Side-chain changes in a minibinder against the Ig-like domain of striated muscle-specific kinase

An exposed tyrosine lay amid the strands of the target site, which also included a valine, a histidine and outlying aspartates. The target was an Ig-like domain of mouse striated muscle-specific serine/threonine-protein kinase, and the binder was a helical protein of 81 residues. All structures and binding effects described here were computed predictions, not measurements.

Target sequence: PDFLRPLQDLEVGLAKEAMLECQVTGLPYPTISWFHNGHRIQSSDDRRMTQYRDIHRLVFPAVGPQHAGVYKSVIANKLGKAACYAHLYVT

Starting binder: SRRERLRRLRVMARRYLAVIPLEEFIDVLRERMRQRVRRRLAELARRSGPPSAAQIARVVAEELRIYEEDAAMVRREFGGQ

Here is the predicted structure of the unmutated complex.
Amino acid sequence: PDFLRPLQDLEVGLAKEAMLECQVTGLPYPTISWFHNGHRIQSSDDRRMTQYRDIHRLVFPAVGPQHAGVYKSVIANKLGKAACYAHLYVT
Amino acid sequence: SRRERLRRLRVMARRYLAVIPLEEFIDVLRERMRQRVRRRLAELARRSGPPSAAQIARVVAEELRIYEEDAAMVRREFGGQ
Repeated sequence: PDFLRPLQDLEVGLAKEAMLECQVTGLPYPTISWFHNGHRIQSSDDRRMTQYRDIHRLVFPAVGPQHAGVYKSVIANKLGKAACYAHLYVT
Repeated sequence: SRRERLRRLRVMARRYLAVIPLEEFIDVLRERMRQRVRRRLAELARRSGPPSAAQIARVVAEELRIYEEDAAMVRREFGGQ
């Protein structure tokens, strides 16, 4: 699998909405995992994982200091893996 | 230019290395290199049809050289001294 469009670094103000987004390809269609500062994360109300077609997002309705740091998206299927990173900077 | 690229790399390294270890940041650079290769090969394919083996090798070698230079600088300047 591969990223047609990888995550990009983002700078966002406190309490603003933000999202980290990537576009994914692969057959079979890959699974996606998200990591924050090296720890796997799950979808939550303040940091939601969404998907529309081949677009995968991590959506922050209101960014707080706890959301800052390095995010990694890992996609995998039986044929392989790929990863990309982005830094979320909160001002 | 090489000087501007390295300046931007240092800014990025400071931000990432505040929260991830050096070897993981080297992985960030490698993944970015892979994405640049992908973009360049896709552009060639759109302009001129499927790239030849020689064209692929040239793109990979050019991007690998840049990655190796960037990784070496980061290890030298941000590695444990």

Binder helix 1 lay against target V70 and H87, while helix 2 ran past target Y85 toward D2. Each mutant was compared with the parent sequence, meaning the best design up to that point, and changes were carried forward only where stated.

(1) Q35N shortened a helix 2 glutamine that hydrogen-bonded to target D2 and rested on P6. The change was predicted to be neutral. Asparagine kept the P6 contact but lost the hydrogen bond, suggesting that this bond was dispensable.

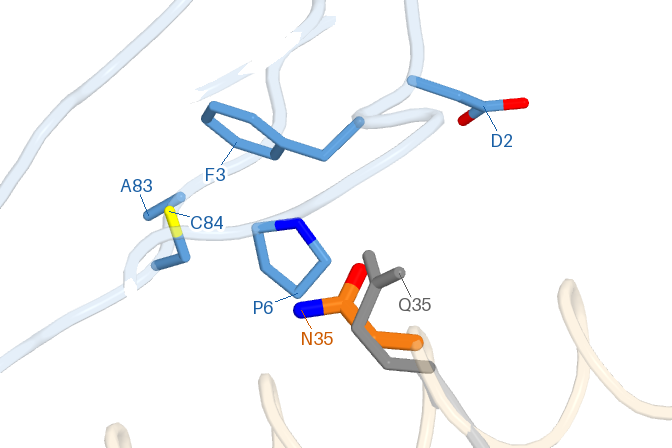
Q35N near target D2, F3 and P6, with the old side chain gray, the new one orange and target residues blue. These views use one predicted model apiece and draw its polar contacts as dashes; some don't hold up in repeat predictions, and the text doesn't count them.

(2) Q35W put a bulky indole in place of the same glutamine, beside target D2 and P6. Predicted affinity fell. Tryptophan spread across target F3, L4, R5 and P6, but binder E31 and R38 lost their packing against target A83 and L4, so the ring may have unsettled its neighbors.

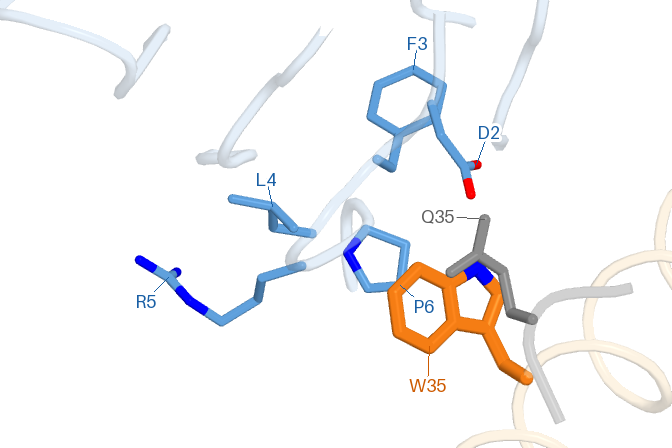
Q35W with target residues D2 through P6.

(3) E31K reversed the charge of a helix 2 residue resting on target A83. The mutant was predicted to bind far worse. It could not be placed reliably on the target, and the original contact did not explain so large an effect.

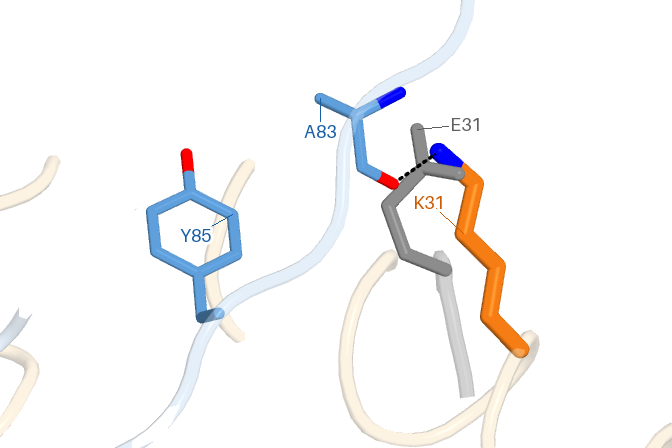
E31K beside target A83 and Y85.

(4) R15I replaced a helix 1 arginine that grazed target H87 and Y89. The modelled interface deteriorated. Isoleucine settled against H87, but binder I20, E31 and R38 lost packing elsewhere, which suggested a shift in how the binder sat.

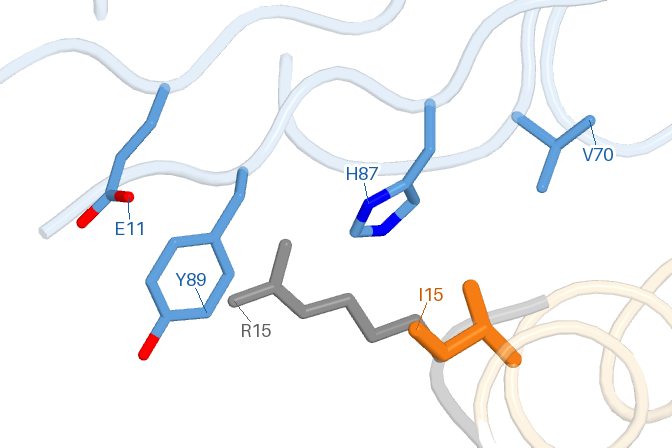
R15I near target H87 and Y89.

(5) R15P, Y16F and D27K were made together. Binder R15 had brushed target H87 and Y89, Y16 had hydrogen-bonded to target D9 and the H87 backbone, and D27 had bonded to target Y85. Predicted affinity fell sharply, and no dependable complex emerged. A proline in the helix, the missing hydroxyl and the reversed charge were all plausible causes.

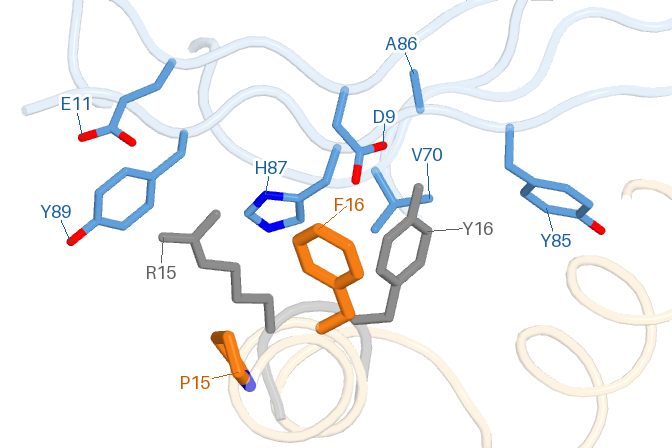
Y16F and R15P laid onto the earlier design's pose, near target D9, H87 and Y89.

(6) Y16L removed the helix 1 tyrosine that covered target V70 and H87 and bonded to D9 and the H87 backbone. This was predicted to be strongly deleterious, leaving the binding mode uncertain. Leucine probably lacked both the reach of the ring and its hydrogen-bonding hydroxyl.

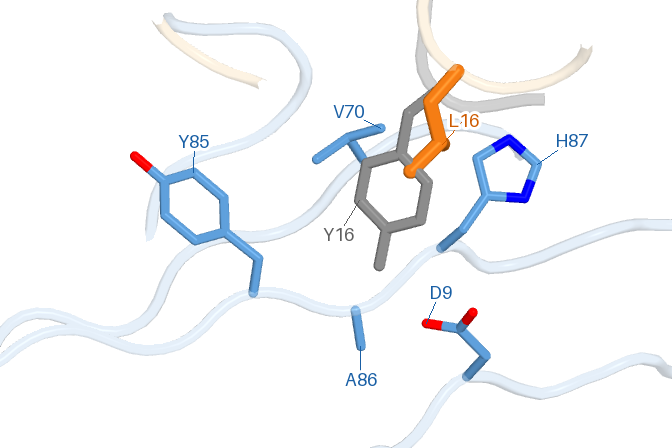
Y16L laid onto the earlier design's pose, near target D9, V70 and H87.

(7) I20F enlarged a binder loop residue that touched target V70. The change was expected to reduce affinity greatly. No reliable arrangement was found, perhaps because a rigid ring could not fit the space that isoleucine had filled.

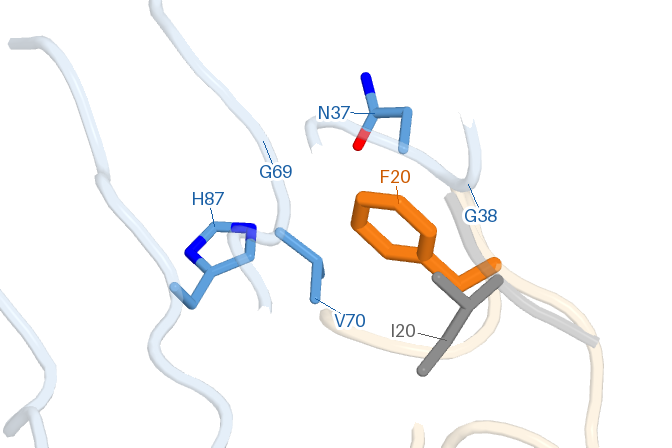
I20F laid onto the earlier design's pose, near target N37, G69 and V70.

(8) M12R altered a helix 1 methionine with no persistent target contact. Predicted affinity rose, and the mutant became the parent sequence. Arginine formed a salt bridge with target D9, so its length and positive charge apparently put an idle position to use.

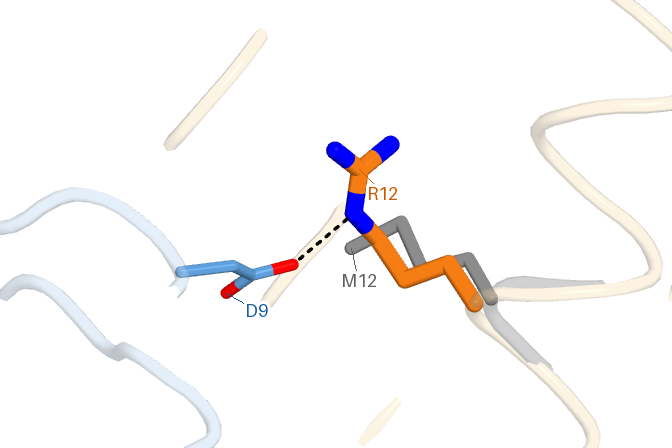
M12R beside target D9.

(9) E24V replaced a helix 2 glutamate that, in this parent, both lay against target Y85 and hydrogen-bonded to it. The modelled interface deteriorated markedly. Valine kept the packing, and binder D27 now bonded to Y85. That substitute bond may have been inadequate, or the branched valine may have suited the helix poorly.

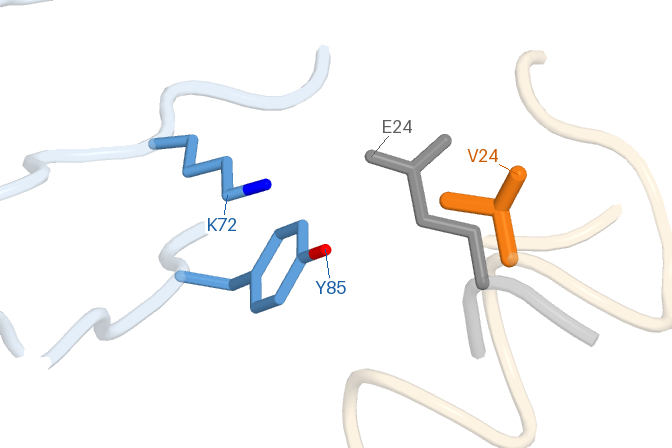
E24V with target K72 and Y85.

(10) Y16N, E31P and Q35A changed the residues contacting, respectively, the target patch around D9 and H87, target A83, and target F3 and P6. The mutant was predicted to bind far worse and had no well-defined position. Loss of the tyrosine ring and a proline within helix 2 were likely contributors, but the effects could not be separated.

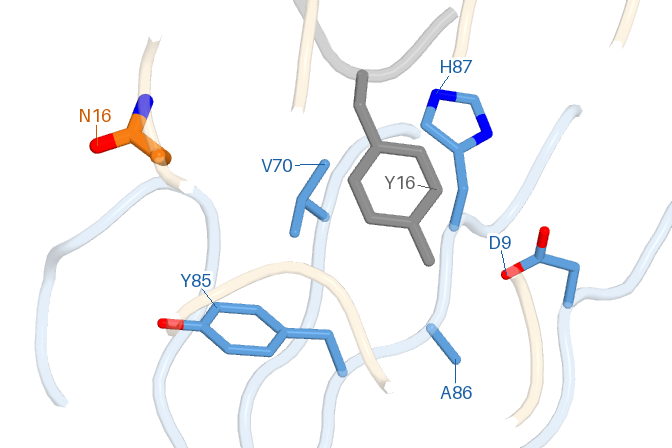
Y16N laid onto the earlier design's pose, near target D9, V70 and H87.

(11) Q35M removed an amide that now bonded to the backbone of target F3 while lying on P6. The change was predicted to be deleterious. Methionine touched both residues without a hydrogen bond, suggesting that nonpolar contact alone served this partly polar spot less well.

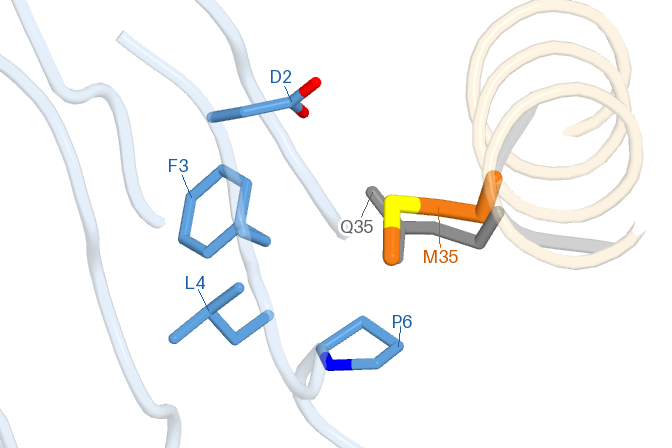
Q35M near target F3 and P6.

(12) E77A truncated a helix 3 glutamate that had no lasting contact with the target. Predicted affinity fell. Alanine made none either, and although binder V19 gained contact with target N37, the contacts did not explain the result.

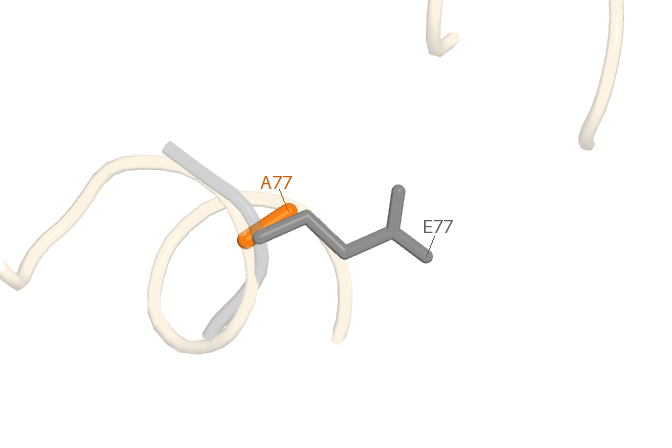
E77A, with no target residue close enough to be drawn.

(13) R15N, E24W and E31V replaced side chains that met target H87 and Y89, Y85, and A83, respectively. Together they were expected to reduce affinity severely, and the complex could not be modelled with confidence. Losing the glutamate bond to Y85 may have mattered, but no change was isolated.

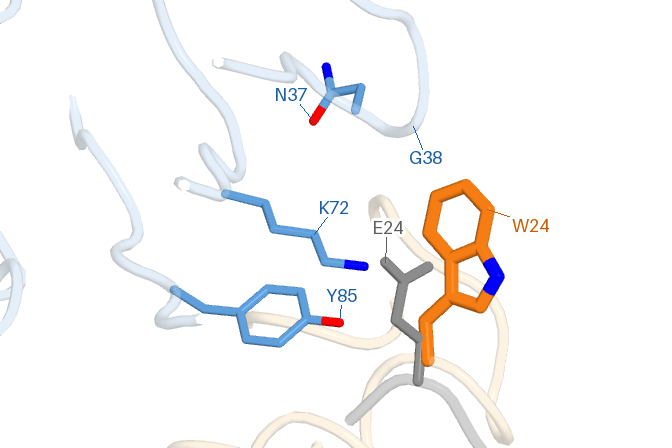
E24W near target N37, K72 and Y85.

(14) V19Y enlarged a helix 1 valine whose only contact in this parent was target V70. The modelled interface improved greatly, and the change joined M12R in the parent sequence. Tyrosine reached target N37, A68, G69, V70 and H87, probably covering a loop surface that valine was too short to fill.

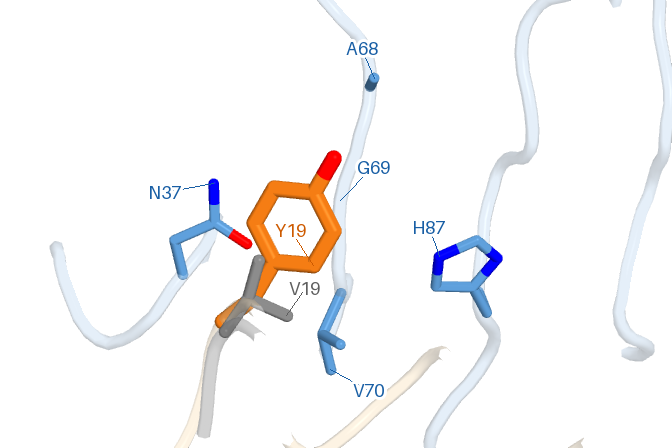
V19Y among target N37, A68, G69, V70 and H87.

(15) R12G, E31D and Q35S shortened the residues that paired with target D9 and rested on target A83 and P6. Predicted affinity fell steeply. The R12 salt bridge vanished, and D31 and S35 only skimmed the target. New bridges from binder E24 to target K72 and binder R32 to target D9 apparently could not offset the combined loss of reach.

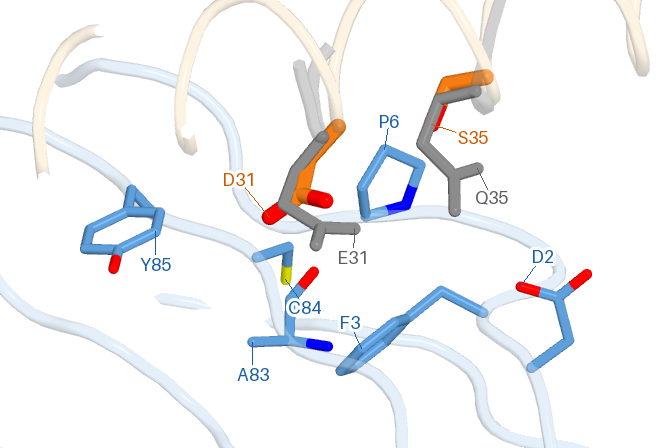
E31D and Q35S near target P6, A83, C84 and Y85.

(16) Y16L was made in the parent carrying R12 and Y19, where Y16 engaged target D9, V70, A86 and H87. The mutant was predicted to bind far worse, with no trustworthy placement. The added contacts nearby evidently did not make this tyrosine expendable.

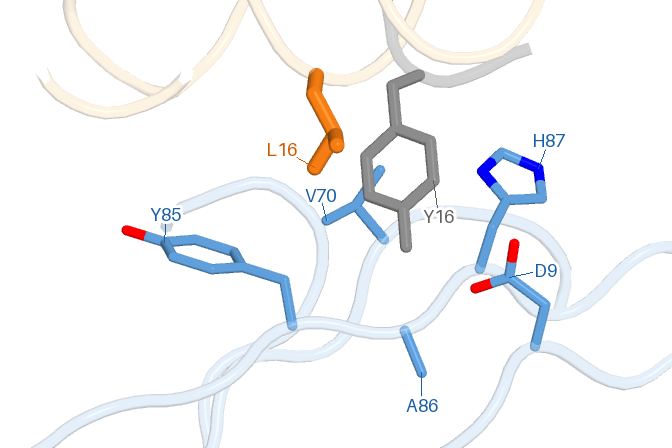
Y16L with target D9, V70, A86 and H87.

(17) Q35W, R38N and M73F were combined. Binder Q35 had touched target P6, R38 had formed a salt bridge with target D2, and M73 in helix 3 had no stable target contact. The set was predicted to be beneficial and entered the parent sequence. W35 lay on target F3 and P6 and bonded to the F3 backbone, while target D2 gained a hydrogen bond from binder N38 and a salt bridge from binder R34. F73 stayed out of the interface. Since Q35W alone had lowered predicted affinity in an earlier parent, the smaller residue 38 may have let the indole settle differently, although no single change could be credited.

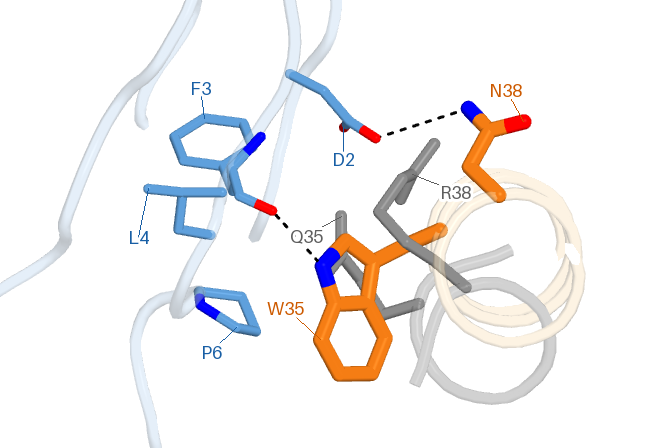
Q35W and R38N near target D2, F3, L4 and P6.

(18) Y19H put a smaller ring in place of the tyrosine spanning target N37, A68, G69, V70 and H87. Predicted affinity was essentially unchanged, and tyrosine was retained. Histidine touched only N37 and G69, suggesting that a ring reaching these loops mattered more than the full spread of contacts.

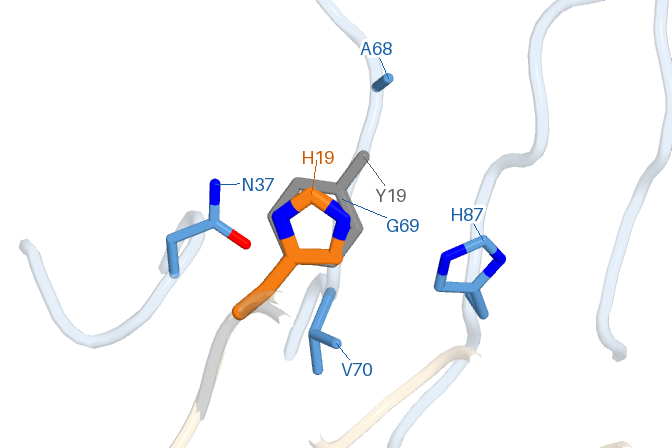
Y19H among target N37, A68, G69, V70 and H87.

(19) R39M replaced a helix 2 arginine that formed a salt bridge with target D2. The change was predicted to be neutral and was not kept. Methionine made no regular target contact, but binder R34 and N38 probably satisfied D2 already.

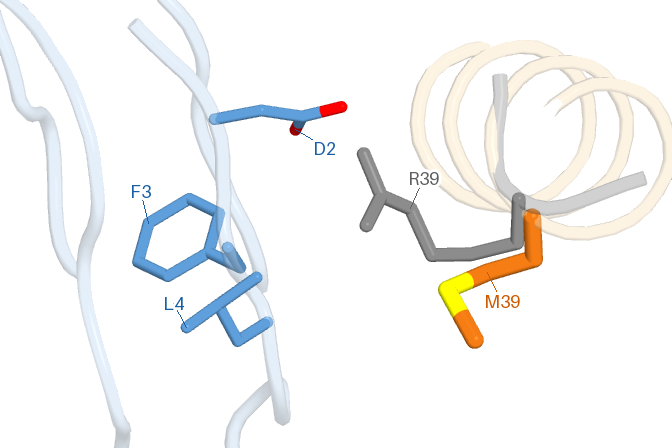
R39M near target D2, F3 and L4.

The best design was mutant 17, which carried M12R, V19Y, Q35W, R38N and M73F. It was predicted to bind far better than the starting binder, and its interface was modelled with confidence.

Final binder: SRRERLRRLRVRARRYLAYIPLEEFIDVLRERMRWRVNRRLAELARRSGPPSAAQIARVVAEELRIYEEDAAFVRREFGGQ

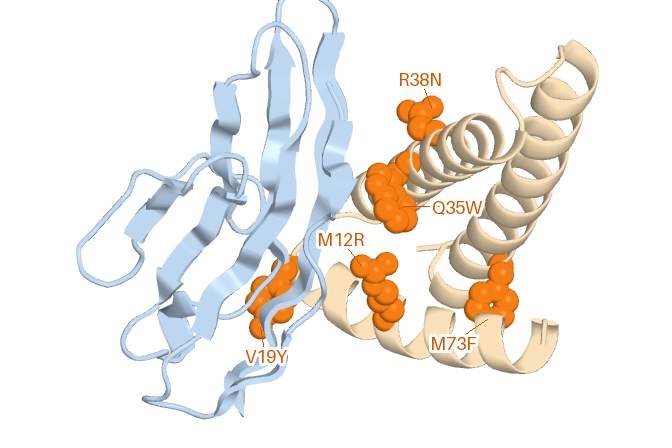
The final complex, with the target pale blue, the binder pale orange and side chains that differ from the start as orange spheres.

On helix 1, the predictions favored tyrosine at binder position 16, covering target V70 and H87 and bonding to D9. They also favored arginine at 12 to pair with D9, and a tyrosine or histidine ring at 19 to reach target N37 and G69. Arginine was preferred over isoleucine at 15, and isoleucine over phenylalanine at loop position 20.

On helix 2, they favored glutamates at 24 and 31, against target Y85 and A83, and polar or basic partners for target D2, of which binder R39 was dispensable. Position 35 accepted either amide, whereas tryptophan was favored only alongside other changes. The predictions argued most strongly against leucine at 16, phenylalanine at 20, valine at 24 and lysine at 31, and against combinations that put proline in a contacting helix or shortened several interface side chains at once.